A binder for this site on the universal stress protein from Trueperella faces a mixed chemical problem. The surface offers a β-strand with backbone groups free to hydrogen-bond, nonpolar side chains on that strand and a neighbouring helix, and many acidic residues that are costly to strip of water.

Target sequence: MPIVVPVNQGIDEALTSAIELAQRQDHKLIALLHRPLHEYDQDFVDQEIDALTDQLDAADIAFSIEVRVGEKDLATHISELVTKEKADLVVVSLARKPVNGKLLLGSQIQKLLVECPCSVLVVREKVNV

Starting nanobody (VHH) sequence: QVQLVESGGGLVQAGGSLRLSCAASGFTFDDVYMAWFRRAPGKEREFVAAINWNKNAFFYTDSVKGRFTISRDHAKNTVSLQMNSLRPEDTAVYYCATGENLNDLDYWGQGTRVTVSA

Computed backbone of the complex, before any changes:
Amino acid sequence: MPIVVPVNQGIDEALTSAIELAQRQDHKLIALLHRPLHEYDQDFVDQEIDALTDQLDAADIAFSIEVRVGEKDLATHISELVTKEKADLVVVSLARKPVNGKLLLGSQIQKLLVECPCSVLVVREKVNV
Amino acid sequence: QVQLVESGGGLVQAGGSLRLSCAASGFTFDDVYMAWFRRAPGKEREFVAAINWNKNAFFYTDSVKGRFTISRDHAKNTVSLQMNSLRPEDTAVYYCATGENLNDLDYWGQGTRVTVSA
Repeated sequence: MPIVVPVNQGIDEALTSAIELAQRQDHKLIALLHRPLHEYDQDFVDQEIDALTDQLDAADIAFSIEVRVGEKDLATHISELVTKEKADLVVVSLARKPVNGKLLLGSQIQKLLVECPCSVLVVREKVNV
Repeated sequence: QVQLVESGGGLVQAGGSLRLSCAASGFTFDDVYMAWFRRAPGKEREFVAAINWNKNAFFYTDSVKGRFTISRDHAKNTVSLQMNSLRPEDTAVYYCATGENLNDLDYWGQGTRVTVSA
């Protein structure tokens, strides 16, 4: 049963938690990247995929990387991927990152919780204490 | 010389499924993308899906919304596109293409026609 994790702006607590869960449960991890491929340097996107592949290989887990090309909302992509892959769990982060104008995952988490056909684990990004 | 041959197109009713195939020959597969593009009548060609031949990374445009699945068969040098829950707006000629850069693919097939009736 796959675990789905969106990967935004590098490594965060959601990805780390999803890797640990996939290792313990011997489950496949599906990393979801949502990128406007046409607008991004292909070499940069390839480097991001290579780094993620290296990390997931080092974790010795089964995985795939799903890249969604466009500007559509993330919650919809996650829910569609969960249905397509018959995933059991989505792992997302509430961690605050400087996002210009809006919290990217705040409203998207709300939409995801209503629409997602599987369980959602919300992991809080650790903040400086 | 590189050859890409598409197959599997046809007429299908809305809600139906089709599986497209692309047989590739004439080059060494090393860190290339295999991609599907489509062109609807009167519209520009648009990206649909792609796979890196050697890496486990899969690319999809937003408009297919999880309805399409790209896959590869290394033994047969083929790439397939499983298209489910088809809609009339999916009507187009579908092209297989390959190259090292998704923004500038080097080789293109002749295309296979998909018609989705209401």

Numbering runs sequentially along each chain and follows no antibody scheme. All structures and outcomes here come from computation, with nothing measured in the laboratory.

In the starting design, which is the first running best, the binder's CDR2 and adjoining framework pair with the target strand at Ile65, Val67 and Val69. CDR1 and CDR3 meet the target helix around Gln42.

## Mutant 1: F58L

What happens when F58L replaces an aromatic ring in CDR2 with a smaller aliphatic group?

Prediction: Computed binding goes down. Phe58 rests against target Ser64 and forms backbone hydrogen bonds with Ile65 and Val67, whereas the mutant cannot be placed reliably. Leucine has the same backbone groups, so the loss probably stems from the missing ring.

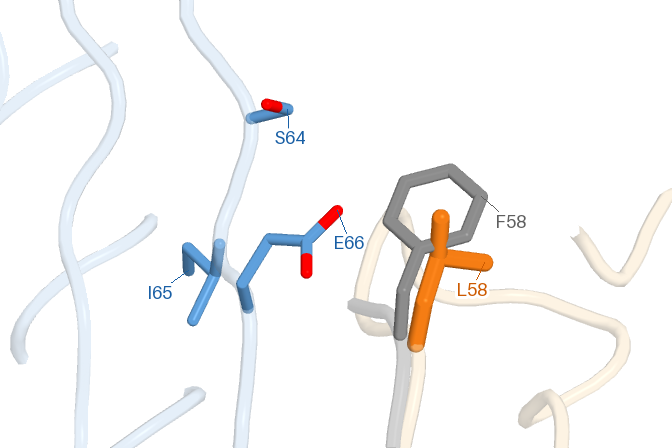
F58L beside target Ser64, Ile65 and Glu66, with the old side chain gray, the new one orange and target residues blue. Only one of the repeated predictions is pictured each time, with dashes for its possible hydrogen bonds; the text follows the consensus of the predictions, so the two can differ.

## Mutant 2: L102T

How does the binder respond to L102T, which puts a small polar residue in CDR3?

Prediction: The change is predicted to impair binding severely. Leu102 lies against target Gln42, and with threonine no dependable binding geometry emerges. The shorter, hydroxyl-bearing side chain may offer too little nonpolar surface.

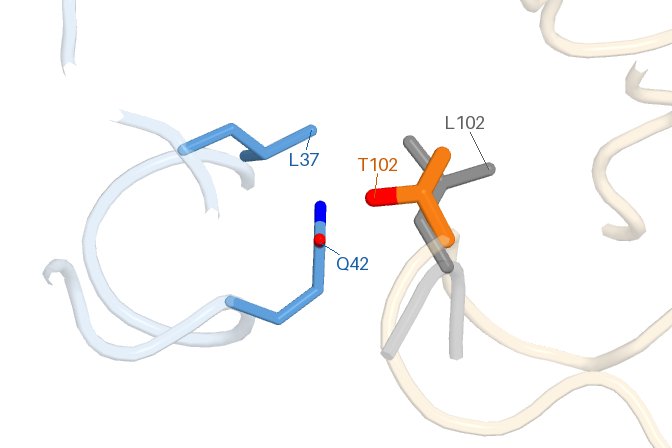
L102T laid onto the earlier design's pose, near target Leu37 and Gln42.

## Mutant 3: N103I

What follows when N103I exchanges a CDR3 amide for a branched hydrocarbon?

Prediction: Computed binding goes up, and N103I is carried forward. Asn103 grazes target His38 and Tyr40, while Ile103 grazes only Tyr40. Elsewhere, binder Phe59 gains packing with target Val45, binder Asp62 gains a backbone hydrogen bond to target Lys72, and binder Thr69 loses contact with target Lys84. Isoleucine may suit the aromatic neighbour better, though so light a contact suggests that a shift in seating also contributes.

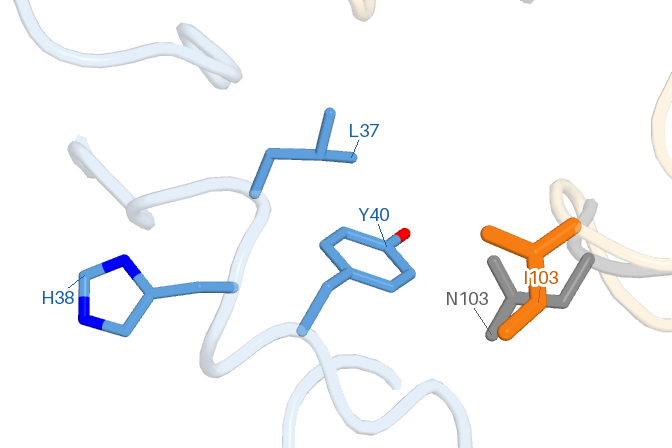
N103I with target Leu37, His38 and Tyr40.

## Mutant 4: E100R

E100R reverses a charge in CDR3. Which way does binding move?

Prediction: Binding is predicted to improve, so the running best now carries N103I and E100R. Both glutamate and arginine only brush target Gln42, and direct contacts do not explain the gain. A plausible cause is longer-range attraction to an acidic target.

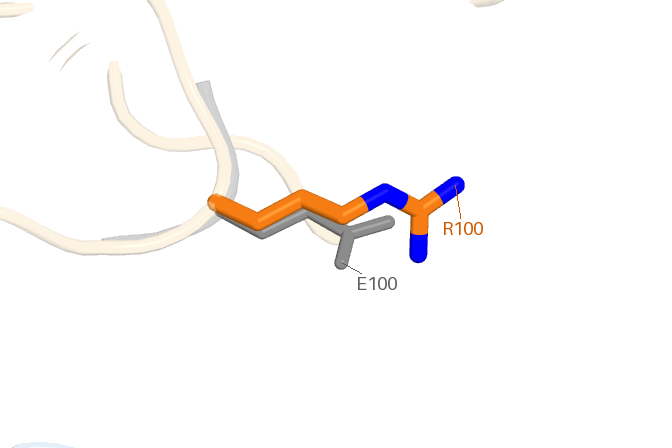
E100R, with no target residue close enough to draw.

## Mutant 5: N52L

What is the effect of N52L, which makes a CDR2 side chain nonpolar at similar size?

Prediction: Computed binding drops steeply. Asn52 has no lasting contact with the target, yet the leucine mutant lacks a reliable pose. The contacts give no reason, although the amide may help hold CDR2 in shape.

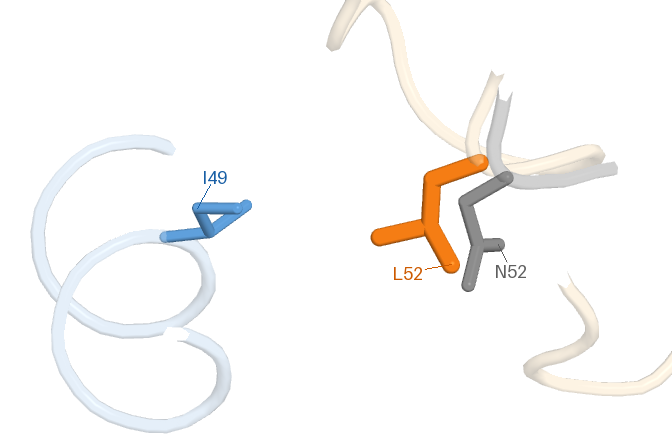
N52L near target Ile49.

## Mutant 6: F58L

How does F58L fare alongside N103I and E100R?

Prediction: It is again predicted to impair binding. Leu58 keeps the backbone hydrogen bonds to target Ile65 and Val67 but leans on Glu66 instead of Ser64, and binder Asp62 gains contact with target His77. Since strand pairing survives, the ring itself seems to add something that leucine cannot.

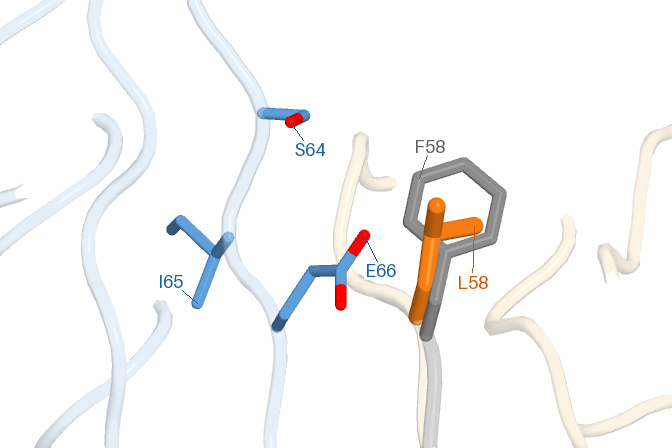
F58L with target Ser64, Ile65 and Glu66.

## Mutant 7: L102D

What does a carboxylate in CDR3, introduced by L102D, do?

Prediction: Computed binding falls sharply. In the running best, Leu102 packs against target Tyr40 and makes a backbone hydrogen bond to Gln42. The aspartate mutant has no trustworthy placement, probably because it trades nonpolar packing for a charge that resists burial and repels an acidic surface.

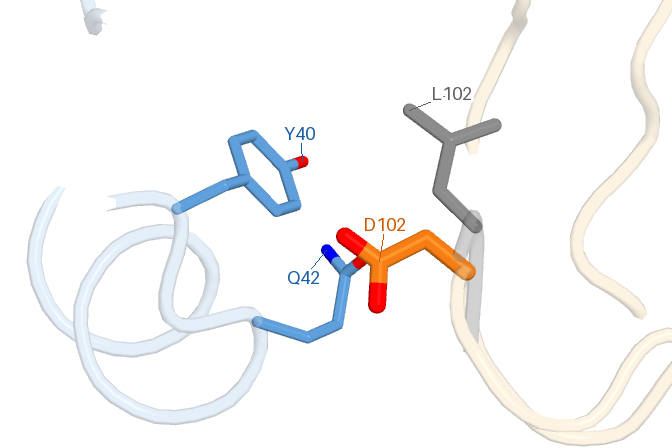
L102D superimposed on the earlier design's pose, beside target Tyr40 and Gln42.

## Mutant 8: R100Q

R100Q leaves this CDR3 position polar but neutral. What results?

Prediction: A large loss of computed binding follows. The faint contact of Arg100 with target Gln42 disappears, while binder Asp62 gains contact with target His77. These small differences hardly account for the loss, which points tentatively to the missing positive charge.

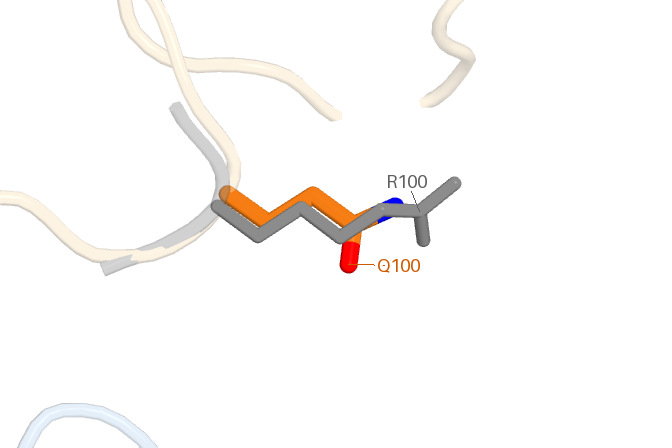
R100Q, with no target residue near enough to show.

## Mutant 9: F59Y

What comes of adding a hydroxyl to a CDR2 ring through F59Y?

Prediction: The change is expected to impair binding greatly. Phe59 sits among target Val45, Ile49 and Val67, between helix and strand, and the tyrosine mutant finds no convincing pose. This nonpolar patch probably offers a hydroxyl too little room or no suitable partner.

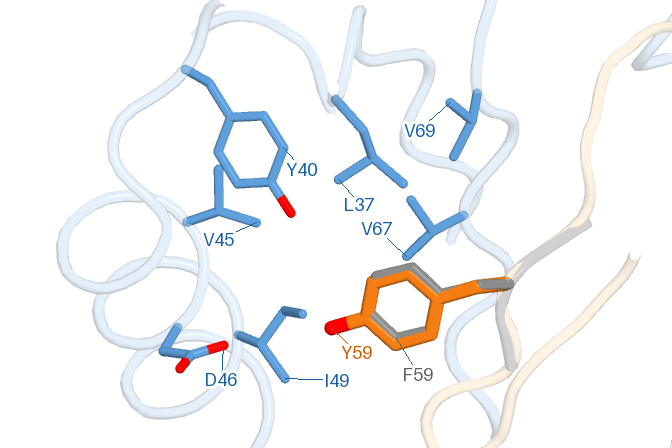
F59Y among target Tyr40, Val45, Asp46, Ile49, Val67 and Val69.

## Mutant 10: N56I

How does N56I, an exchange of amide for hydrocarbon in CDR2, affect binding?

Prediction: Computed binding goes far down. Asn56 hydrogen-bonds to the backbone of target Phe63, touches Ser64 and pairs backbone to backbone with Ile65. The mutant cannot be positioned with confidence. An isoleucine side chain makes no hydrogen bonds, which likely loosens this end of the paired strands.

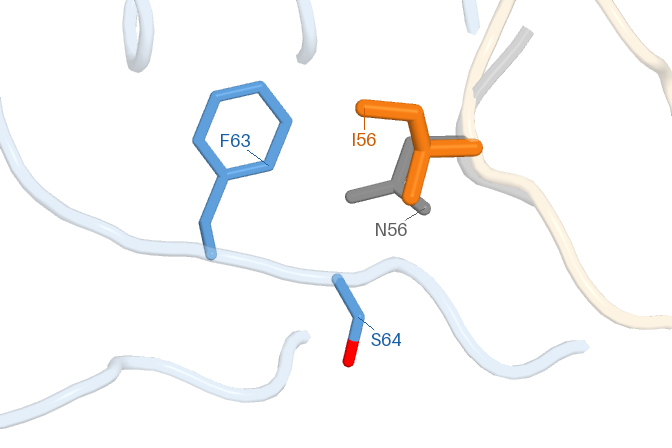
N56I next to target Phe63 and Ser64.

## Mutant 11: L102N

What if L102N gives CDR3 a neutral amide of roughly leucine's shape?

Prediction: Binding is predicted to suffer heavily. Leu102 contacts target Tyr40 and Gln42, but asparagine yields no dependable complex. Taken with threonine and aspartate, this suggests that polarity is unwelcome here even without charge.

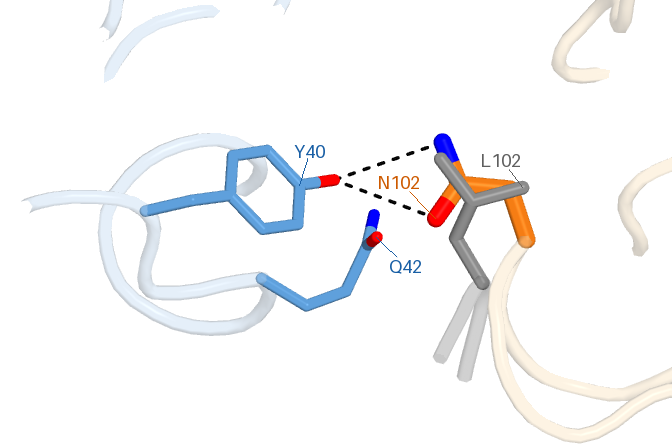
L102N beside target Tyr40 and Gln42.

## Mutant 12: F59E

Where does binding go when F59E replaces the CDR2 ring with an acid?

Prediction: Computed binding goes down by a wide margin. The packing of Phe59 against target Val45, Ile49 and Val67 gives way to an uncertain pose. As with tyrosine, a polar group seems ill suited to this patch, and glutamate also gives up the ring's surface.

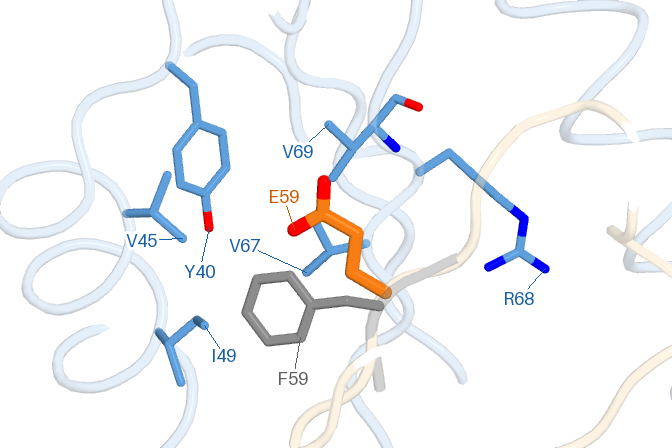
F59E laid onto the earlier design's pose, with target residues including Val45, Ile49 and Val67.

## Mutant 13: R100L

What does R100L, a nonpolar replacement in CDR3, bring?

Prediction: It is predicted to impair binding strongly. Arg100 only skims target Gln42, yet the leucine mutant has no reliable placement. Hydrocarbon bulk apparently cannot stand in for arginine's charged group.

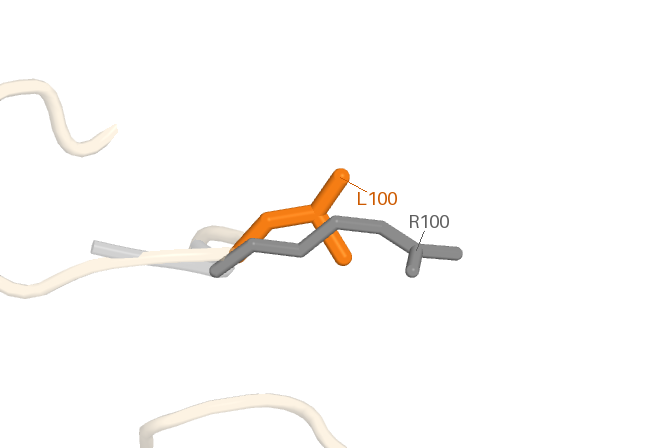
R100L on the earlier design's pose, with no target residue within drawing range.

## Mutant 14: R100T

How does a short, hydroxyl-bearing residue behave at the same position, in R100T?

Prediction: Computed binding declines. Thr100 brushes target Gln42 as arginine does, but binder Ile103 loses contact with target Tyr40. Every alternative tried trails arginine, consistent with a role for charge or loop shape, though the contacts do not show why threonine costs less than glutamine.

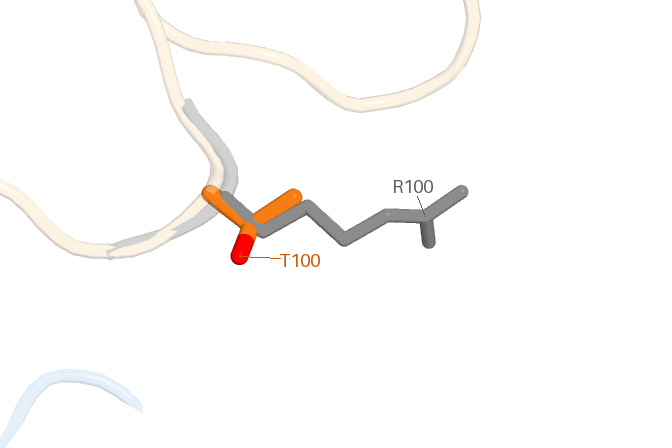
R100T, with no target residue close enough to appear.

## Mutant 15: L102I

L102I moves a methyl branch in CDR3 closer to the backbone. What is the outcome?

Prediction: Computed binding goes up greatly, and this mutant becomes the running best. Like leucine, Ile102 packs against target Tyr40 and makes a backbone hydrogen bond to Gln42, while binder Ala57 loses contact with target Ile65. The contacts leave the gain unexplained. Branching at the β-carbon may steady the loop or refine the fit, but threonine shares that branching, so nonpolar character seems necessary too.

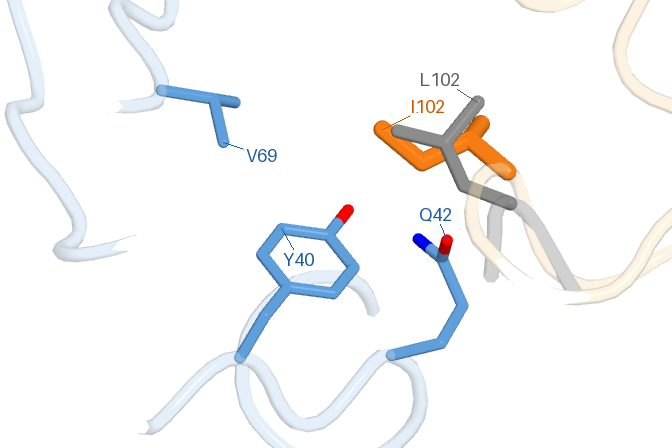
L102I with target Tyr40, Gln42 and Val69.

## What this target wants

The best design overall combines E100R, L102I and N103I, and its predicted binding is far better than that of the start, with a confidently modelled interface.

Final sequence: QVQLVESGGGLVQAGGSLRLSCAASGFTFDDVYMAWFRRAPGKEREFVAAINWNKNAFFYTDSVKGRFTISRDHAKNTVSLQMNSLRPEDTAVYYCATGRNIIDLDYWGQGTRVTVSA

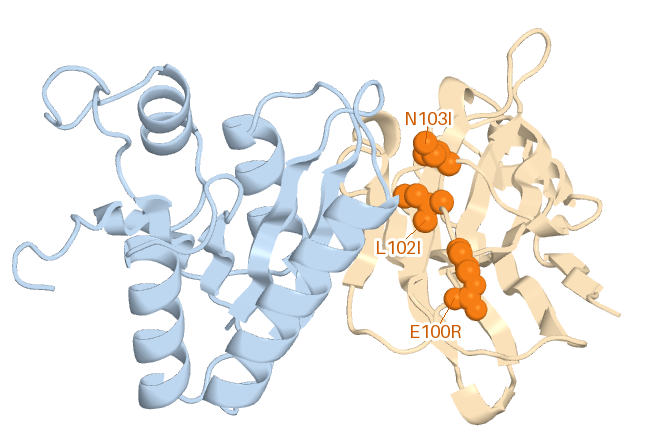
The whole final complex, with the target pale blue, the binder pale orange and the side chains that differ from the start as orange spheres.

The predictions favor a binder that extends the target's strand through the backbones of Asn56, Phe58, Tyr60 and Asp62. Along that stretch they prefer a hydrogen-bonding amide at 56, an aromatic ring at 58, and phenylalanine at 59 against target Val45, Ile49 and Val67. Binder Tyr33 hydrogen-bonds to target Gln42 and Asp46, and binder Lys55 forms a salt bridge with target Asp50, although no mutant tests either.

In CDR3, the predictions favor isoleucine at 102 and 103, both against target Tyr40, and positively charged arginine at 100. They disfavor polar or acidic groups at 59 and 102, and hydrocarbon in place of Asn52 or Asn56. Binder Asn52 and Arg100 also counsel caution, since a residue that scarcely meets the target can still matter greatly to computed binding.